How do you cover a surface that puts greasy patches beside charges of both signs? That is the problem posed by this bacterial dinitrogenase iron-molybdenum cofactor biosynthesis domain-containing protein, whose site combines hydrophobic strands, an acidic helix end and loops with exposed backbone.

The target: MNVMIPVRPDGSVEPRFGKAPMVAVAQVDDNGHVTQWQTFEVEWDRLHDEGTEGSHHARIVRFLREHEVVACVATHAGMGMQRTLAAMKVPLLPATLPDARESVEQAMVAACAAVKDEAE

The starting design, a 71-residue minibinder: VTIKVTPSDKGYYNFIYYNKNNKTYVFPMFVGGGDDDDDDEDATEEEVERLAREMARVLLDFLRRLLEMLQ

Here is the predicted structure of the unmutated complex.
């Protein structure tokens, strides 16, 4: 399953979500561990300034659908973006560590553990 | 199985997942307020709480789907 996180070029978490210059899409296994990591220079900071708010949210929605993203991990997101993710039924999970890959694994290992513990 | 939402610090909410075994899992997240993603908005406390409850519903549905996939 695929998880998206805003990321800086050095691999740290990018605090801007809808204006992130770069994001990562992680493949995550059934235990929440990252098996594949791809980065994309999406330039949402620049593209946001060139369009309308509605066209920008649509651009982000398209990215999430094209990459089959099922959850996002971030430290912050604007209220409009939080509403947009909720409408897509895509949860926003907390990024709790400075490193983006580690934050994705922490969030998804916790989510997988929470449901697997219930199933036992 | 439920998610409860409680405020913690300025703008942060704890999304608390209670599983069938009474174990708890906490997902702290900032809700509401303006940032660099969008133009600044002045959200009321009521609007923020409504969004937090909607986000909790989305998280619960995600965890339920995740459980079904892993069984």
């Amino acid at each position: 399953m695929n998880v998206m996180i805003p990321v800086r070029p050095d691999g740290s978490v990018e605090p801007r979500f809808g204006k992130a210059p770069m994001v990562a899409v992680a493949q995550v296994d059934d235990n929440g561990h990252v098996t594949q990591w791809q980065t994309f220079e999406v330039e949402w900071d620049r593209l946001h300034d060139e369009g309308t708010e509605g066209s920008h949210h649509a651009r982000i929605v398209r990215f999430l659908r094209e990459h089959e993203v099922v959850a996002c991990v971030a430290t912050h997101a604007g209220m409009g973006m939080q509403r947009t993710l909720a409408a897509m039924k895509v949860p926003l999970l907390p990024a709790t560590l400075p490193d983006a890959r580690e934050s994705v694994e922490q969030a998804m290992v916790a989510a997988c553990a929470a449901v697997k513990d219930e199933a036992e | 199985v439920t998610i409860k939402v409680t405020p913690s610090d300025k703008g942060y909410y704890n999304f608390i997942y209670y599983n069938k075994n009474n174990k708890t899992y906490v997902f702290p997240m900032f809700v509401g307020g303006g940032d660099d993603d969008d133009d600044d908005e002045d959200a009321t406390e009521e609007e923020v709480e409504r969004l937090a409850r909607e986000m909790a519903r989305v998280l619960l549905d995600f965890l339920r789907r995740l459980l079904e996939m892993l069984q």

All structures and binding outcomes here are computed predictions, not measurements. Each mutant is built on the current lead, initially the starting design, and its swaps are kept only if predicted binding improves.

## Mutant 1: Strands and helix

The N19K+Y25M+F62Q variant is predicted to bind worse. In the lead, binder Asn19 and Tyr25 hydrogen-bond to target Asp117, while binder Phe62 rests against target Val70, Ala71, Pro91 and Met108. The mutant cannot be placed reliably, so its contacts are unknown.

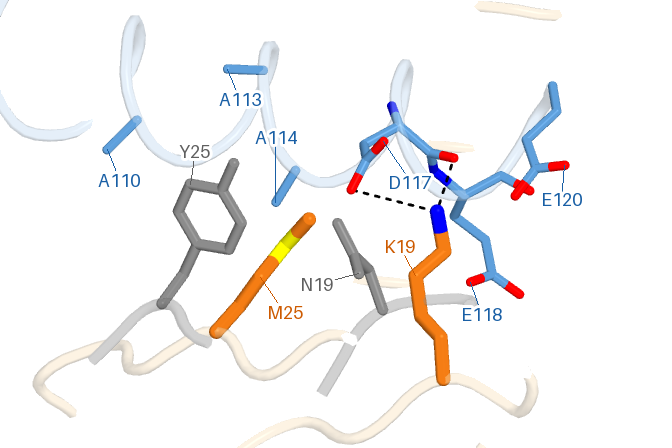
N19K and Y25M near target Ala114, Asp117 and Glu118, with old side chains gray, new ones orange and target residues blue. The close-ups each come from a single predicted structure, whose polar contacts are dashed; only those that persist from model to model count as bonds in the text.

## Mutant 2: Around a glutamine

In this model, G32A+M55R appears to leave binding no better or worse. The binder's loop gives up Gly32's backbone hydrogen bond to target Gln82, but its helical Arg55 bonds to target Gln82 and the Leu92 backbone, perhaps an even trade.

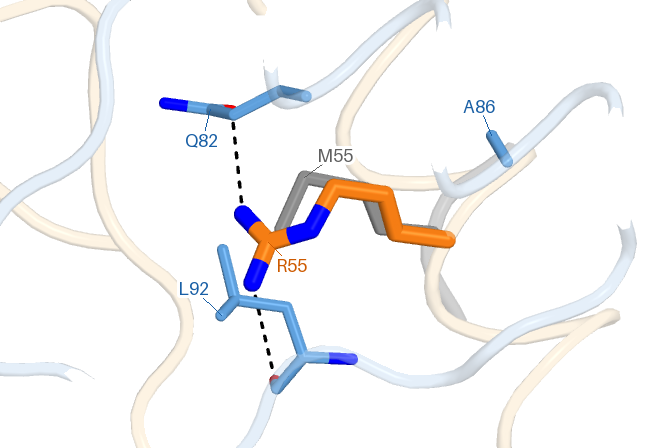
M55R with target Gln82, Ala86 and Leu92.

## Mutant 3: Moving a charge

Y12F+D36P+L59D weakens predicted binding. Binder position 36 shifts from target Arg16 to Pro15 and His76, and binder Phe12 makes no lasting contact. The binder's new Asp59 puts a charge near hydrophobic target Pro91 and Leu92, one plausible cost.

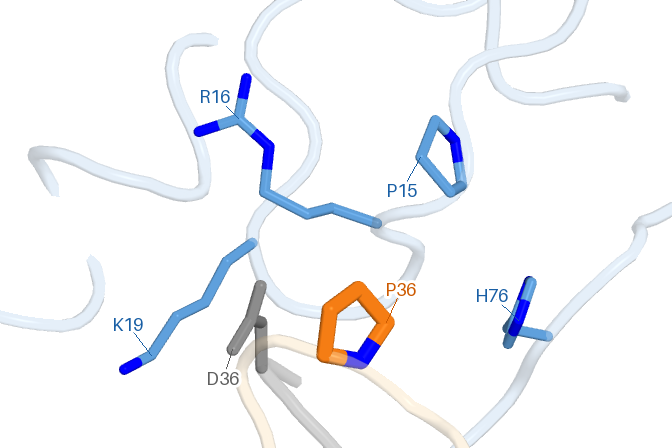
D36P with target Pro15, Arg16 and His76.

## Mutant 4: Serine and methionine

The complex bearing V31S+F62M is predicted to be looser than the current lead's. Binder position 31 only grazes target Gln82 either way. Binder Met62 keeps target Pro91 but loses Val70, Ala71 and Met108, suggesting that a flexible chain covers this patch less well than a ring.

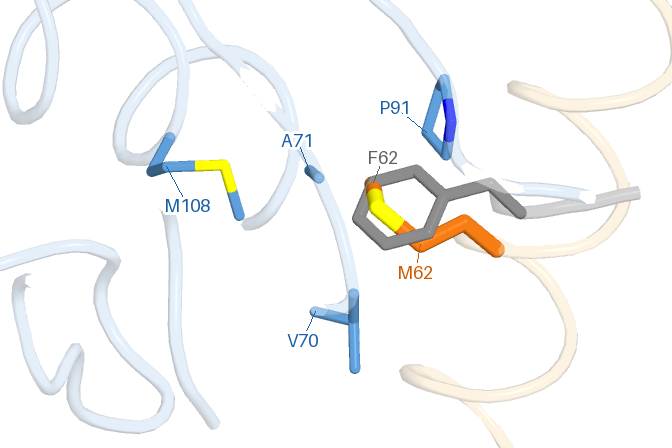
F62M with target Val70, Ala71, Pro91 and Met108.

## Mutant 5: Three larger residues

With V1H+K23R+G32V, the binder is a comparable predicted hit. Its His1 gains a hydrogen bond to target Glu118, its Arg23 preserves the salt bridge to target Asp117, and its Val32 meets target Met79. Losing the bridge from binder Glu41 to target Arg83 may offset these gains.

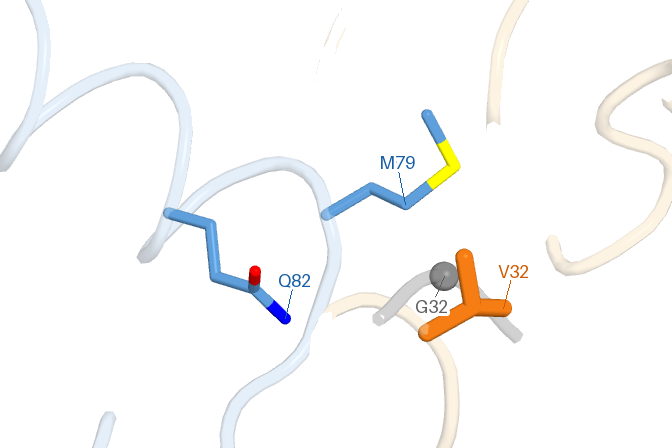
G32V with target Met79 and Gln82.

## Mutant 6: Revisiting two aromatics

The K20R+Y25H+F62I variant is expected to bind worse. The swaps replace binder side chains that lay against target Glu118, Ala113 and Ala114, and the Val70 patch. No dependable bound structure emerges, so contacts cannot identify the cause.

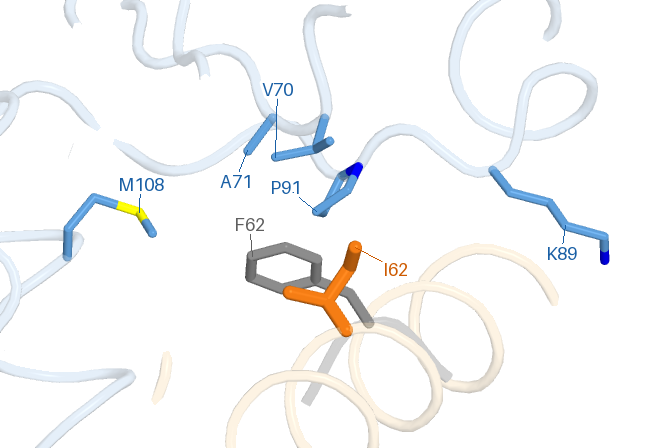
F62I with target Val70, Ala71, Pro91 and Met108.

## Mutant 7: Neighboring phenylalanines

In this model, P28F+M29F appears to make little difference to binding. On the binder's third strand, Phe28 retains proline's contact with target Pro94. Binder Phe29 leaves target Leu92, Leu93 and Pro94 for Gln82, a rearrangement that seems tolerated.

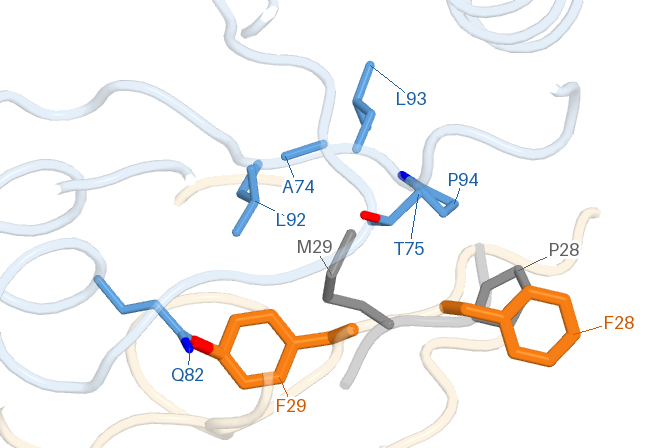
P28F and M29F with target Gln82, Leu92, Leu93 and Pro94.

## Mutant 8: Like for like

Y17W+K20R+D37E leaves predicted binding about unchanged. Binder Trp17 loses tyrosine's hydrogen bond to target Glu118, while binder Arg20 adds a salt bridge there. Binder Glu37 trades hydrogen bonds to the target's backbone for a bridge to its Lys19. These exchanges may cancel.

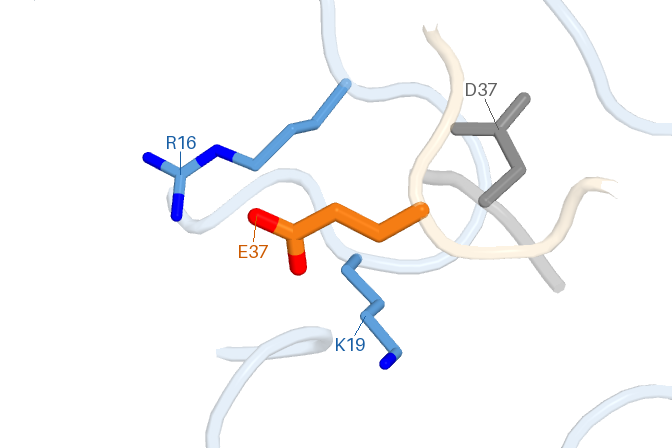
D37E near target Arg16 and Lys19, with the old binder laid onto the new pose.

## Mutant 9: Resizing helix residues

The modelled complex with N19I+V58Y+L66V is likely looser than the current lead's. Binder Ile19 cannot keep asparagine's hydrogen bond to target Asp117. On the binder's helix, Tyr58 loses target Val90, and the shorter Val66 loses target Ala111 and Val115. Any of these could contribute.

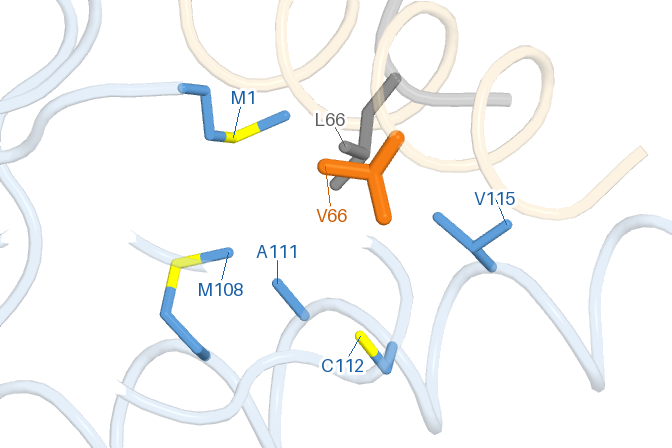
L66V with target Met1, Ala111, Cys112 and Val115.

## Mutant 10: Into the acidic loop

The M29I+G33K+D38E binder is a comparable hit by prediction. Its Ile29 keeps only target Leu92, and its Lys33 merely brushes target Met79. Binder Glu38 moves to target His48, dropping hydrogen bonds to His57 and the Met81 backbone but escaping Glu53's like charge, which may compensate.

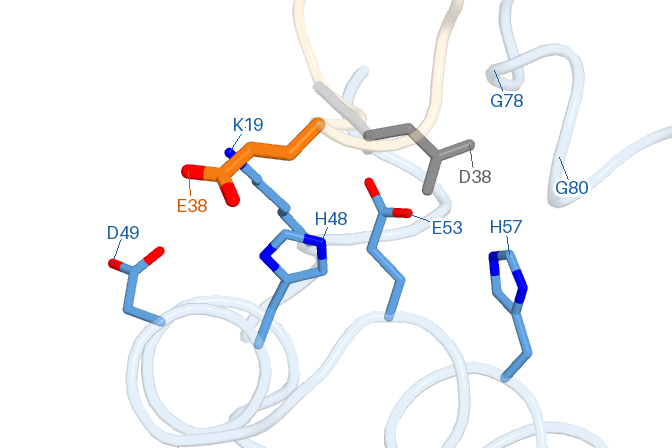
D38E with target His48, Glu53 and His57.

## Mutant 11: Glutamate in new company

The T6V+P28T+D38E variant is predicted to bind better and becomes the current lead. The swapped residues' contacts don't explain why: binder Val6 has no stable partner, and binder Thr28 and Glu38 only skim target Pro94 and Lys19, respectively. Less repulsion from target Glu53 could help, but D38E brought no net gain with its previous companions.

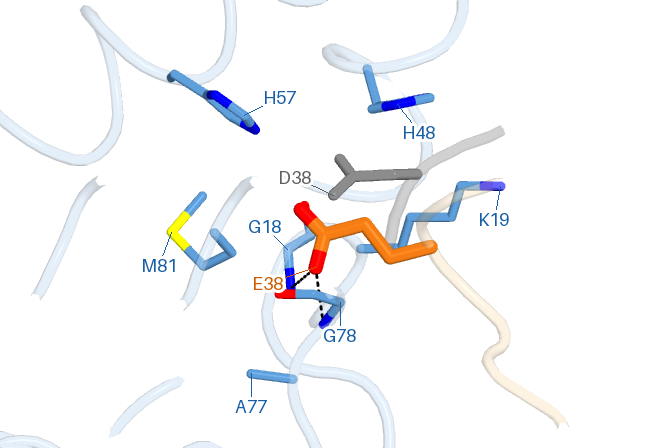
D38E with target Lys19, His57 and Met81.

## Mutant 12: Terminus and loop

In this model, V1E+G33P appears to improve binding, so both swaps stay. Binder Glu1 sits near target Glu118, an unpromising pairing of like charges. Binder Pro33 hardly reaches target Met79 but may stiffen its own loop, where Asp37 gains a hydrogen bond to the target's Gly80 backbone. Neither swap is tested alone.

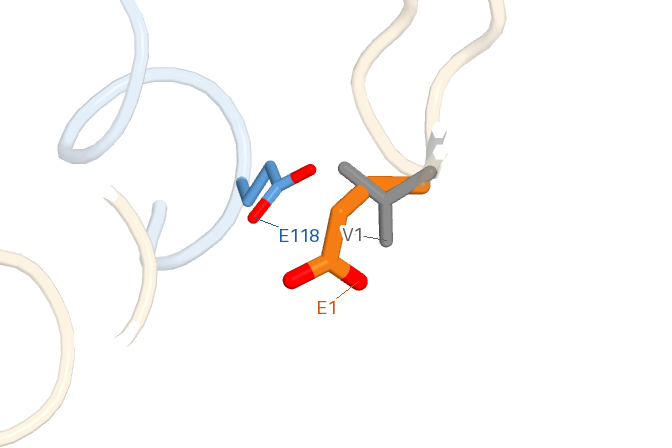
V1E beside target Glu118.

## Mutant 13: Two serines and a ring

E1S+G34S+L60F strengthens predicted binding and gives a new lead. Binder Ser1 replaces the like-charge pairing with a hydrogen bond to target Glu118, and binder Asn19 and Lys20 gain bonds to the target's backbone. Binder Ser34 makes only glancing contact and Phe60 nothing steady, though the credit cannot be divided.

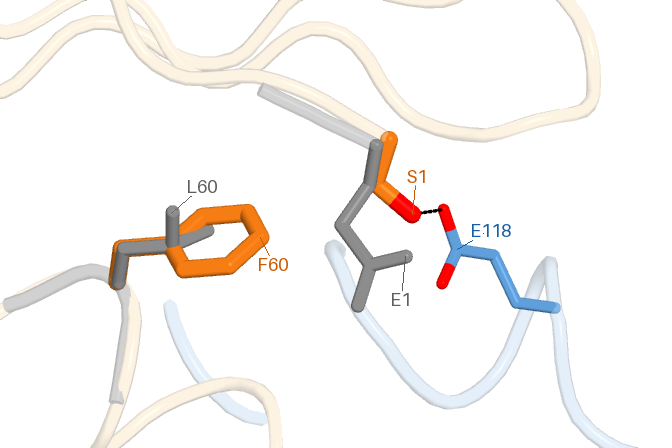
E1S and L60F, with target Glu118.

## Mutant 14: Leucines to aromatics

The complex bearing L51F+L63Y+L67F is computed to be looser than the current lead's. Binder Phe51 keeps target Met79 and Arg83 but loses Gln82, while the other rings reach the same partners as the leucines. Extra bulk may shift the fit, since binder Ser1 also loses its bond to target Glu118.

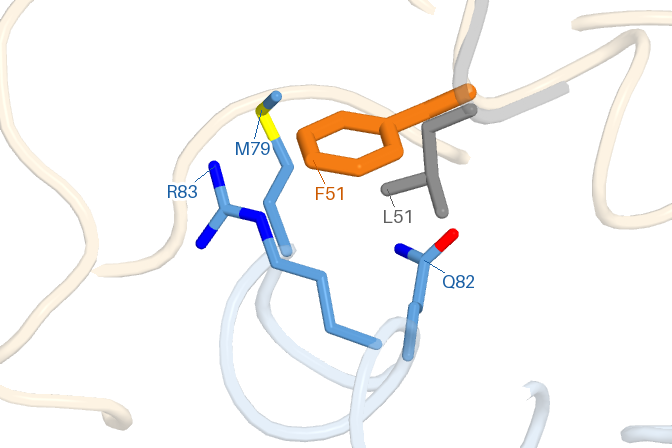
L51F with target Met79, Gln82 and Arg83.

## Mutant 15: A valine and two methionines

With Y25V+D40M+L67M, the predicted hit is comparable to the current lead. Binder Val25 still finds target alanines, but binder Met40 lets go of target Met79, and binder Met67 of target Ala119. A new backbone hydrogen bond from binder Phe30 to target Gln82 may compensate.

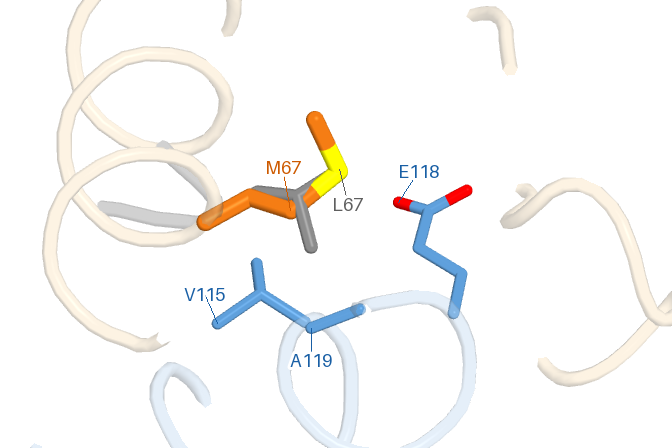
L67M with target Val115, Glu118 and Ala119.

## Mutant 16: Arginine and leucine

The Y17R+F62L variant is predicted to bind far worse. Binder Tyr17 lay against target Ala114 and hydrogen-bonded to Glu118; arginine finds no steady partner despite its complementary charge. Binder Leu62 keeps target Pro91 but loses Val70 and Ala71. Disturbing two regions together may explain the large drop.

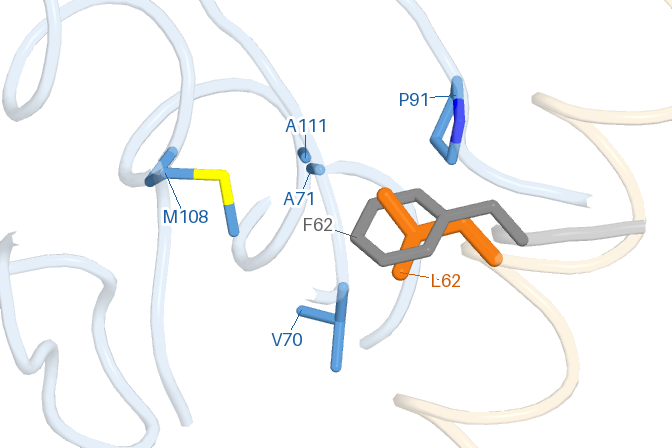
F62L with target Val70, Ala71 and Pro91.

## What this target wants

The best design is mutant 13, predicted to bind far better than the start and carrying V1S+T6V+P28T+G33P+G34S+D38E+L60F.

Its sequence: STIKVVPSDKGYYNFIYYNKNNKTYVFTMFVGPSDDDEDDEDATEEEVERLAREMARVLFDFLRRLLEMLQ

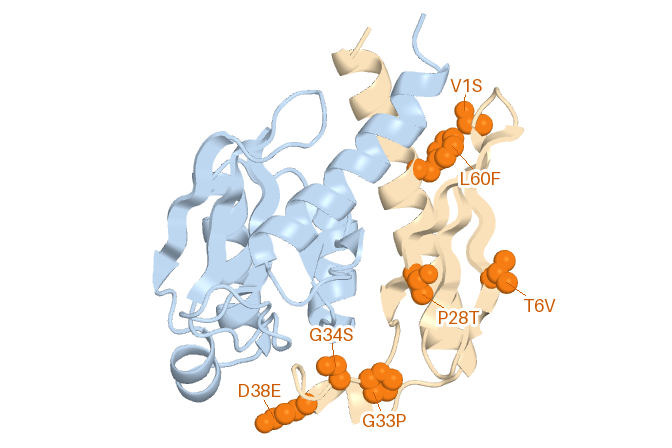
The final complex, with the target pale blue, the binder pale orange and side chains that differ from the start as orange spheres.

The predictions favor a hydrophobic helix face built from binder Leu51, Val58, Phe62, Leu63, Leu66 and Leu67, alongside the binder's Phe27 and Met29 over target Leu93 and Pro94. Phenylalanine seems to suit the target's Val70, Ala71 and Pro91 patch: every mutant replacing it fares worse, though all carry other swaps.

Around target Asp117 and Glu118, they favor hydrogen-bond donors and positive charge, supplied by binder Ser1, Tyr17, Asn19, Asn21 and Lys23. The binder's loop aspartates, Asp36 and Asp37, meet exposed target backbone, although position 37 tolerates glutamate.

The combinations tried argue against crowding the binder's helix face with more aromatics, shortening its Leu66, putting a charge at its position 59, or giving up its Asn19.